A nanobody against a TIGR04076 family protein

The starting design is a nanobody, a single antibody domain, set against a TIGR04076 family protein from Oscillospiraceae. Its three binding loops, CDR1 to CDR3, meet several target strands and the loops beside them. Every structure here is modelled, and every binding outcome is a prediction drawn from the modelled interface, not a measurement.

Target sequence, possibly one domain of the protein: MKRVRITVLKCAWNEDLVEKYASPGLRPCDYHQPGQVYYTNGWQKPEGMCDNAWKSMMEYAMTLAHGGGNFYNGELKDPKAFIASCNDGFRPVSFLLEATEDDAPIFM

Starting binder: EVQLVESGGGLVQAGGSLGLSCSASGLIFRIYEMGWYRQAPGKQREFVARILSNGSTDYADTVKGRFTISRDNAKNTVYLQMNSLKPEDTAVYYCSSEWTKLDKYWGQGTLVTVSS

Predicted complex (target, then binder):
């Protein structure tokens, strides 16, 4: 299996949706900040990663760890990468997944 | 502006030891994977060692057990301790930093010469 690097690129705030639909007191995501880096073997959630974010990306991480890629017939410039987001419609966090050249053990 | 500046290169006899340093500026050091690569005359640049932002390390098979990479996030510095040096370790050693594959930087290199 290849080690997959997961990088937090962007933490968005959909202000118009928050103002219209959110309950009082909703705040930007505090699980993740831009610049954070995580590593996975494709199936184990990295320590400190939000469970909902992991649900949104695990099948892509698993595919990359096994040498797959070229998602959606080459949507990304790098055929060994993917852009995922968490499933929060108010404050989505965007992640870059990259297969590395390094091997990862089955258990990290 | 990102700058990586290597130091510590020089001439050393086979069996000897040498420590390299790389000082980084213009980046948030702690989130970067740091590494060392080397290039001998007439050869392609090859991987030597890397240290991930979480502290995990990887080594080329040719240097395992002899070289040790470490980092000091407080000083924005990565180190390569080279022990049991051989003439085939002669090369220009380059420091690298990588956040993503599109955000990778290189130093200008420091020459290490191992005499027999």
């Amino acid at each position: 299996m290849k080690r997959v690097r997961i990088t937090v690129l962007k933490c968005a705030w959909n202000e118009d949706l928050v103002e219209k639909y959110a309950s009082p007191g909703l705040r930007p995501c505090d699980y993740h900040q831009p610049g954070q880096v995580y590593y996975t073997n494709g199936w184990q959630k990295p320590e400190g990663m939000c469970d909902n974010a992991w649900k949104s990306m695990m099948e892509y991480a698993m595919t990359l760890a096994h040498g797959g890629g070229n998602f959606y017939n080459g949507e990304l410039k790098d055929p060994k990468a993917f852009i995922a987001s968490c499933n929060d419609g108010f404050r989505p966090v965007s992640f870059l997944l990259e297969a590395t050249e390094d091997d990862a053990p089955i258990f990290m | 502006e990102v700058q990586l500046v290597e130091s510590g290169g020089g001439l050393v006899q086979a069996g000897g030891s040498l420590g390299l340093s790389c000082s980084a500026s213009g980046l948030i050091f702690r989130i970067y994977e740091m590494g060392w690569y080397r290039q001998a005359p007439g050869k392609q640049r090859e991987f030597v060692a890397r240290i991930l932002s979480n502290g995990s390390t990887d080594y080329a098979d040719t240097v395992k057990g002899r070289f040790t990479i470490s980092r000091d996030n407080a000083k924005n510095t990565v180190y390569l301790q080279m022990n049991s040096l051989k003439p085939e370790d002669t090369a220009v050693y380059y420091c690298s930093s990588e956040w993503t594959k599109l955000d990778k930087y290189w130093g200008q290199g420091t020459l290490v010469t191992v005499s027999s």

Residues are numbered sequentially along each chain, not by an antibody scheme. Binder CDR1 lies by target G35 and R5, CDR2 by target R3, Y39 and D102, and CDR3 reaches from target R5 and T7 to D78. Both chains have an E98 and a T100. Mutations are always in the binder, and each step is compared with the working design, the best so far.

The first step combines R50K, D58Y and T100D. Binder R50 and D58 form salt bridges with target D102 and R3 respectively, while binder T100 rests against target T7 and L96. If these mutations are introduced, binding is predicted to weaken greatly. No reliable pose emerges, so there are no new contacts to inspect. Losing an acid at 58 or putting one near a leucine could each be costly.

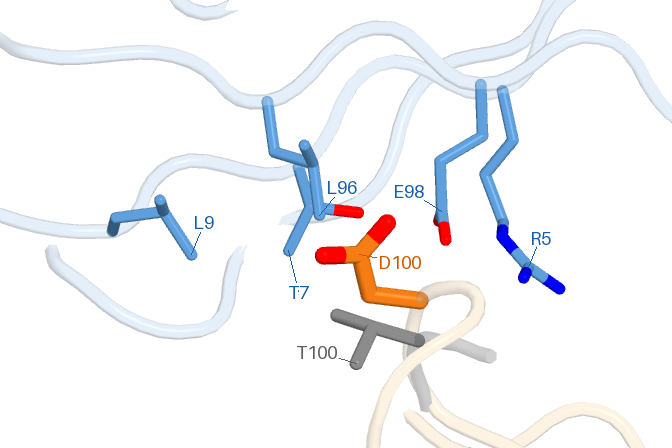
T100D overlaid on the earlier pose near target T7 and L96, with the old side chain gray, the new one orange and target residues blue. Each close-up shows one of several predicted models, with close polar atoms joined by dashes; the text counts only contacts that most of the models share.

Next come N54L, W99T and K101H. Binder N54 touches target Y39, W99 hydrogen-bonds to the target backbone at G35, and K101 pairs with target D78. Placed in the working design, they shift predicted binding very unfavorably. The model cannot place the variant; perhaps threonine and a mostly neutral histidine are too short to keep the CDR3 contacts.

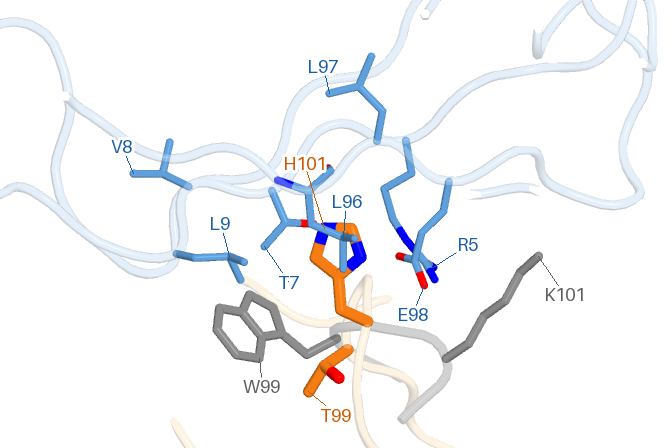
W99T and K101H overlaid on the earlier pose near target R5, T7 and E98.

R50N, L52V and T100Y alter the binder's bridge to target D102, its leucine against target R3 and Y39, and its threonine against target T7 and L96. They make predicted binding much weaker. The pose is uncertain, though valine may leave a gap and tyrosine may crowd the strands.

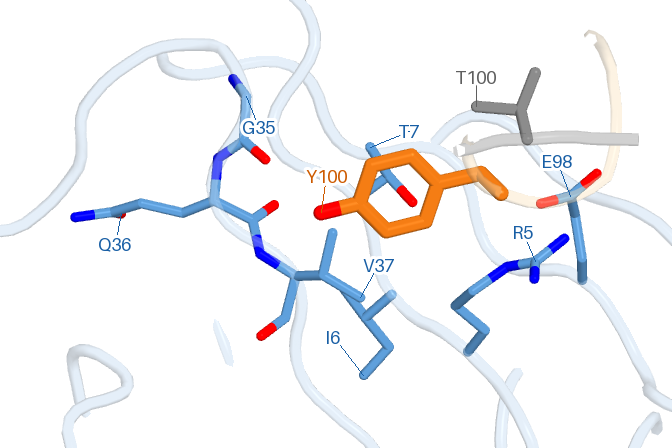
T100Y overlaid on the earlier pose near target R5, T7 and E98.

L52F, S53E and N54W replace neighboring CDR2 residues around target Y39, with binder S53 only grazing that ring and target V37. If they are introduced, binding is expected to fall sharply. No dependable pose results, possibly because large rings and a new charge overfill the space.

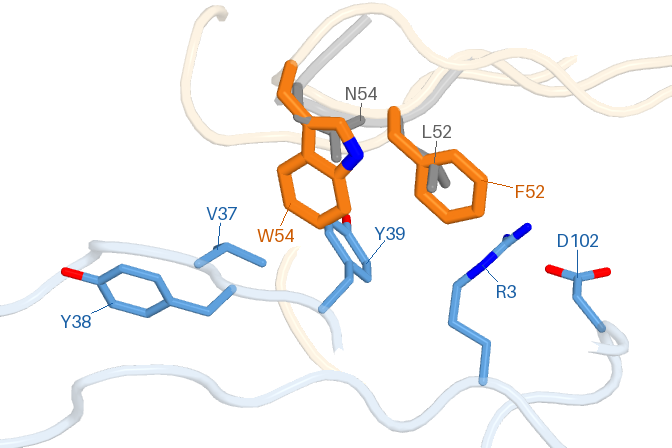
L52F and N54W overlaid on the earlier pose near target R3, V37 and Y39.

I31R, N54D and D58E change the binder residues facing target G35, Y39 and R3, in that order. In the working design, they shift predicted binding unfavorably. With no trustworthy pose, the cause stays open.

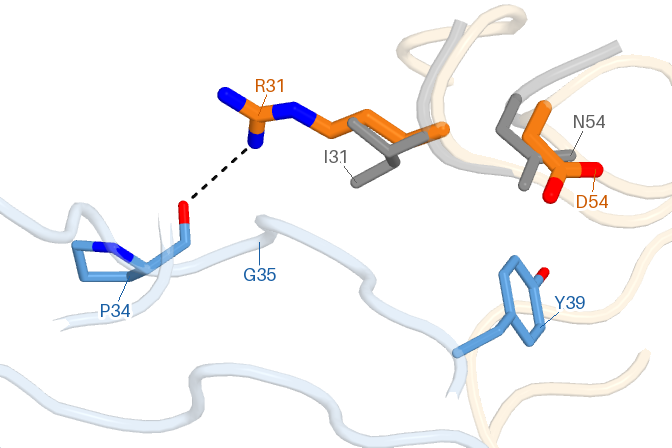
I31R and N54D with target P34, G35 and Y39.

S53G, T100M and K101T affect the binder's light touch on target V37, its contact with target T7 and L96, and its bridge to target D78. They make predicted binding far weaker. The placement is unresolved, but threonine cannot form that salt bridge, which may contribute.

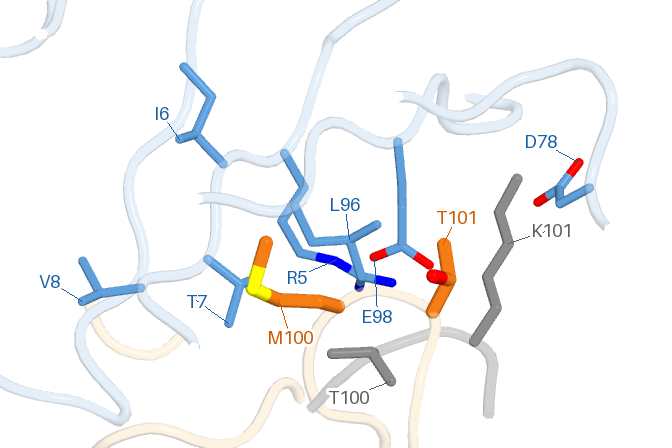
T100M and K101T overlaid on the earlier pose near target T7, D78 and L96.

S53V changes only the binder serine that brushes target V37 and Y39. If it is introduced, binding is predicted to improve greatly, and this variant becomes the working design. The valine nestles against both residues, and its backbone hydrogen-bonds to target Y39. Binder E33 also gains contact and a hydrogen bond with that tyrosine. A small hydrophobic side chain probably fills space that serine left open, seating the neighboring loop as well.

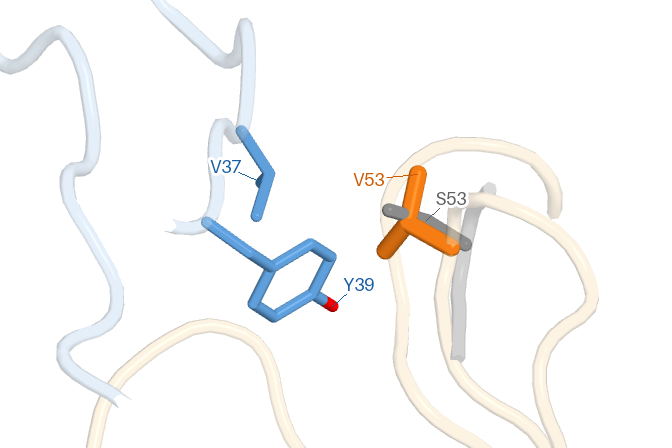
S53V with target V37 and Y39.

I31Y replaces the binder isoleucine lying against target G35. Placed in the working design, it leaves predicted binding about where it was and is not kept. The tyrosine retains that contact, touches target Q36 and hydrogen-bonds to target Q33. These extra contacts bring no clear benefit, and the structure does not say why.

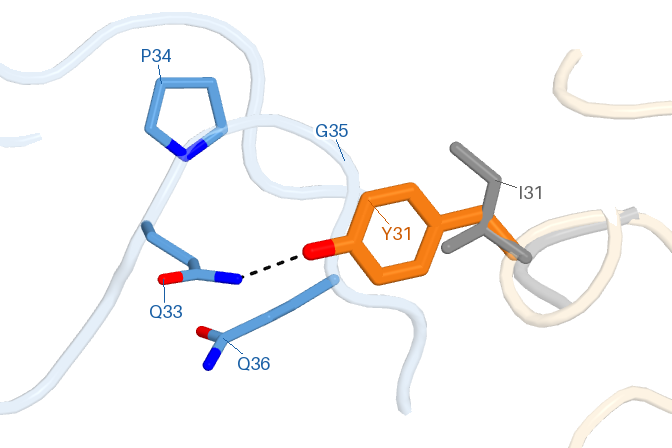
I31Y with target Q33, G35 and Q36.

I31N changes the same binder residue beside target G35. It makes predicted binding essentially no different, so isoleucine stays. Asparagine still touches the glycine, suggesting that this position does not depend on a hydrophobic side chain.

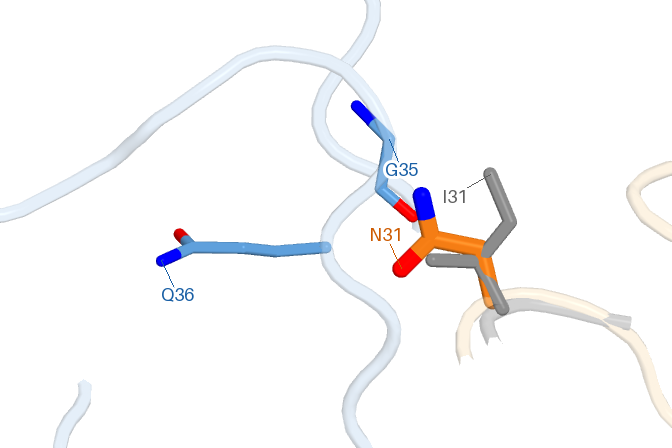
I31N with target G35 and Q36.

L52I, V53Y and T100I alter the binder's contacts with target R3 and Y39, V37 and Y39, and T7 and L96, respectively. If they are introduced, binding is predicted to drop steeply. The variant finds no convincing pose. Tyrosine may be too bulky for the valine's place, although either isoleucine could also fit poorly.

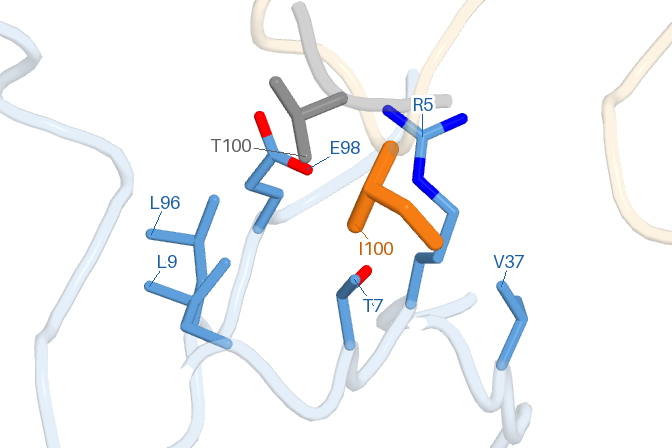
T100I overlaid on the earlier pose near target T7 and L96.

The next step is E33R, V53I and D58R. Binder E33 and D58 pair with target R5 and R3, and V53 sits against target V37 and Y39. In the working design, these mutations shift predicted binding very unfavorably. No pose is secure; turning salt bridges into arginine facing arginine is a likely cause.

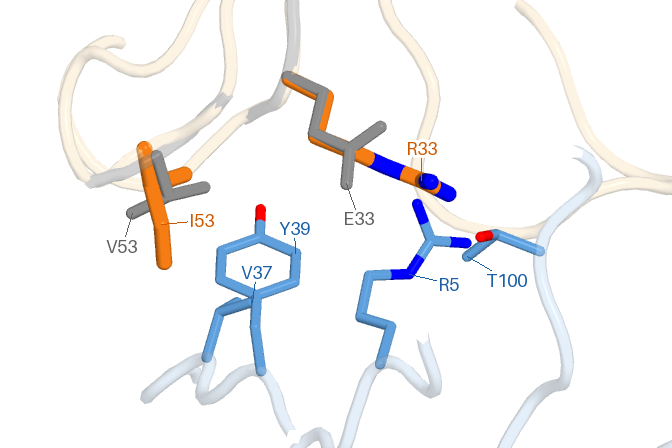
E33R and V53I overlaid on the earlier pose near target R5, V37 and Y39.

L52T, V53S and N54Q again change the binder residues surrounding target Y39. They make predicted binding much weaker. The model settles on no pose, but restoring serine at 53 presumably surrenders the earlier gain, and threonine offers less hydrophobic surface than leucine.

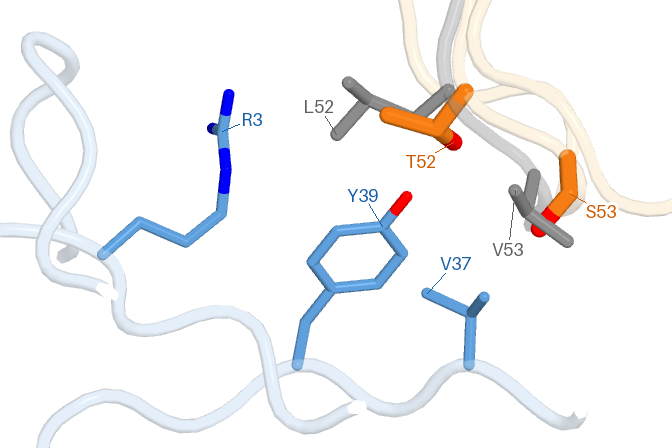
L52T and V53S overlaid on the earlier pose near target R3, V37 and Y39.

I31E, W99Y and K101N involve the binder's contact with target G35, its hydrogen bond to that glycine's backbone, and its bridge to target D78. If they are introduced, binding is expected to weaken greatly. The pose is unreliable. Asparagine removes the charge at 101, and tyrosine may misplace the hydrogen-bond donor at 99.

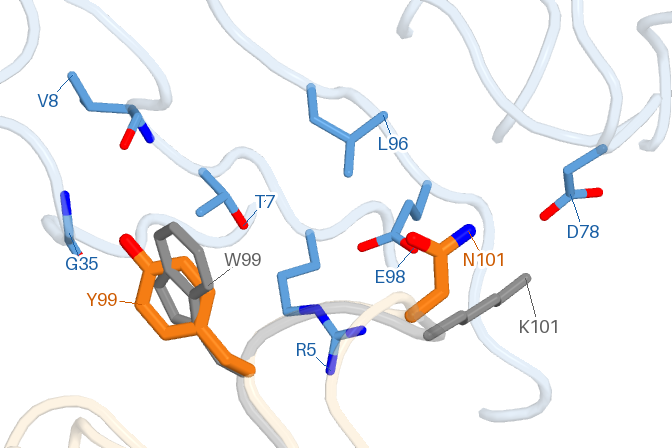
W99Y and K101N overlaid on the earlier pose near target T7, G35 and D78.

E33G removes the binder side chain that forms a salt bridge with target R5 and hydrogen-bonds to target Y39. Placed in the working design, it shifts predicted binding very unfavorably, leaving no credible pose. Because the mutation comes alone, the loss traces to this position. The glutamate probably anchors both target residues, though glycine could also loosen the backbone.

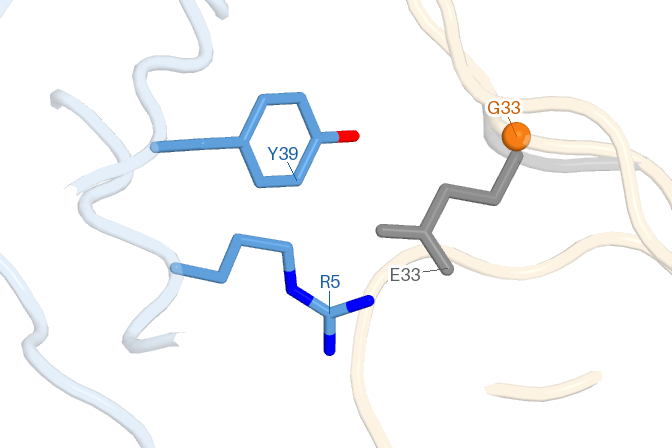
E33G overlaid on the earlier pose near target R5 and Y39.

I31N, S56H and K101R come together. Binder I31 touches target G35, S56 has no lasting contact, and K101 pairs with target D78 while also bonding to target E98 and A99. The mutations make predicted binding stronger, and all three enter the working design. Binder N31 now hydrogen-bonds to the backbone of target G35, while H56 still has no regular partner. Binder R101 bridges both target D78 and E98 and hydrogen-bonds to the backbone of target K80 and A99. Arginine's broad charged tip can serve several acceptors at once, and I31N alone changed little, so K101R is the likeliest contributor, but no variant isolates it.

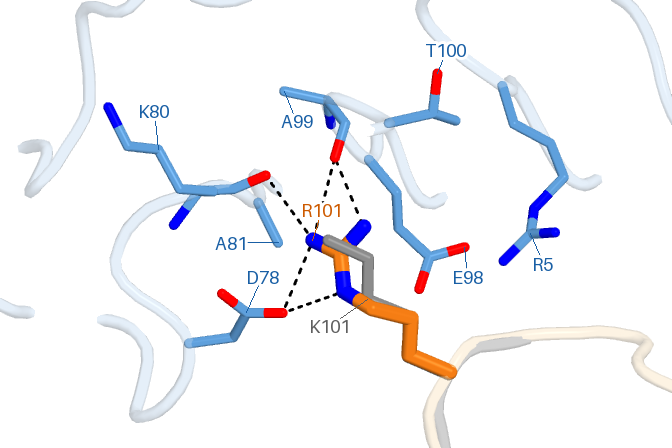
K101R with target D78, K80, E98 and A99.

W99Q replaces the binder tryptophan that lies against target T7, L9 and G35 and hydrogen-bonds to the G35 backbone. If it is introduced, binding is predicted to stay about the same, so tryptophan remains. Glutamine loses the packing against L9 and G35 but keeps the T7 contact, the bond to G35 and a main-chain bond to target R5. A well-placed donor may matter more here than a large ring.

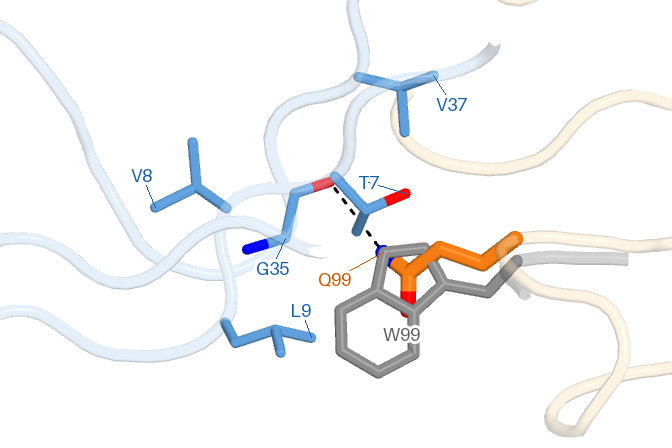
W99Q with target T7, L9 and G35.

R50N removes a binder arginine that pairs with target D102 but also sits near the positive target R3. In the working design, it leaves predicted binding roughly unchanged and is not carried forward. Asparagine makes no lasting contact, so the lost attraction and relieved repulsion may cancel. This suggests that L52V or T100Y drove the earlier loss in which R50N took part.

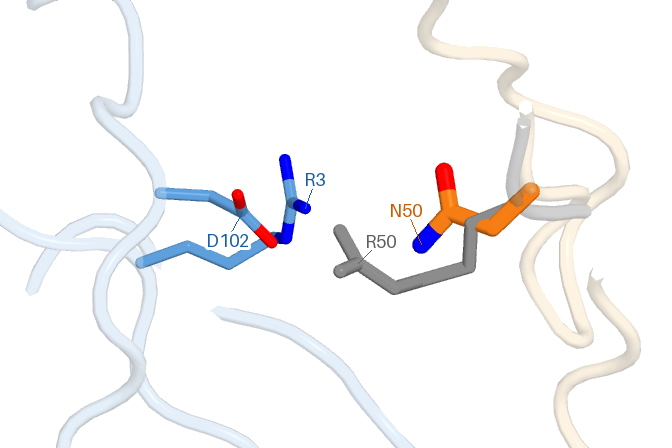
R50N with target R3 and D102.

N31S, E33A and V53P change the binder's bond to target G35, its link to target R5 and Y39, and its fit against target V37 and Y39. They make predicted binding far weaker. No firm pose appears. Alanine, like glycine, lacks the acid at 33, and proline has no backbone NH to donate, so either could contribute.

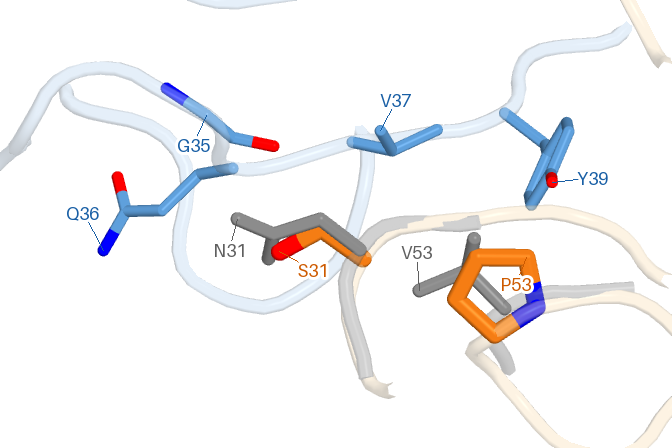
N31S and V53P overlaid on the earlier pose near target G35, V37 and Y39.

W99D changes the binder tryptophan beside target T7, L9 and G35. If it is introduced, binding is predicted to weaken greatly, and the model finds no stable placement. Unlike tryptophan and glutamine, a charged aspartate side chain cannot donate a hydrogen bond to the G35 backbone, and burying its charge is probably costly.

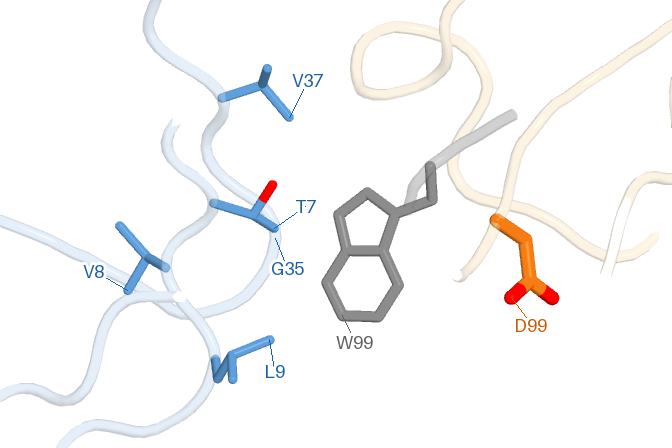
W99D overlaid on the earlier pose near target T7, L9 and G35.

The best design overall carries I31N, S53V, S56H and K101R. It is predicted to bind far better than the start, with moderate confidence in the modelled interface.

Final binder: EVQLVESGGGLVQAGGSLGLSCSASGLIFRNYEMGWYRQAPGKQREFVARILVNGHTDYADTVKGRFTISRDNAKNTVYLQMNSLKPEDTAVYYCSSEWTRLDKYWGQGTLVTVSS

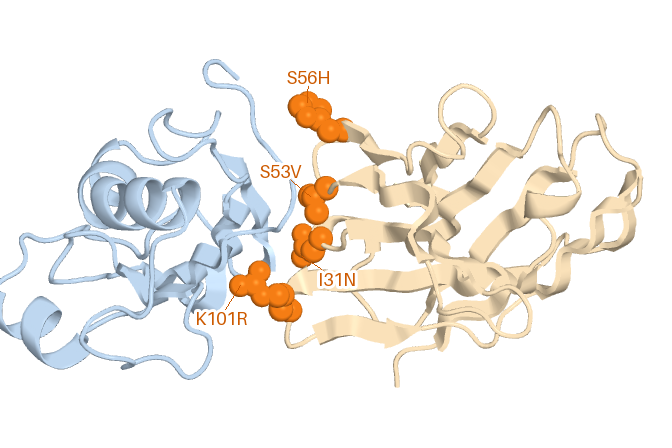
The whole final complex, with the target pale blue, the binder pale orange and side chains that differ from the start as orange spheres.

For this target, the predictions most clearly favor a small hydrophobic residue, valine, at binder position 53 against target V37 and Y39, and glutamate at 33 linking target R5 and Y39. At binder 99 they favor a side chain that can donate a hydrogen bond to the target G35 backbone, as tryptophan and glutamine do. More tentatively, they favor arginine at binder 101, between target D78 and E98. Binder positions 31 and 50 tolerate some change. Binder L52, N54, D58 and T100 changed only in groups that lost predicted binding, and binder E98, paired with target R5, was never tested, so keeping them is the cautious choice. The predictions argue against stripping the side chain from 33 or placing aspartate at 99 and, less directly, against crowding target Y39 with large rings or facing target R3 and R5 with more positive charge.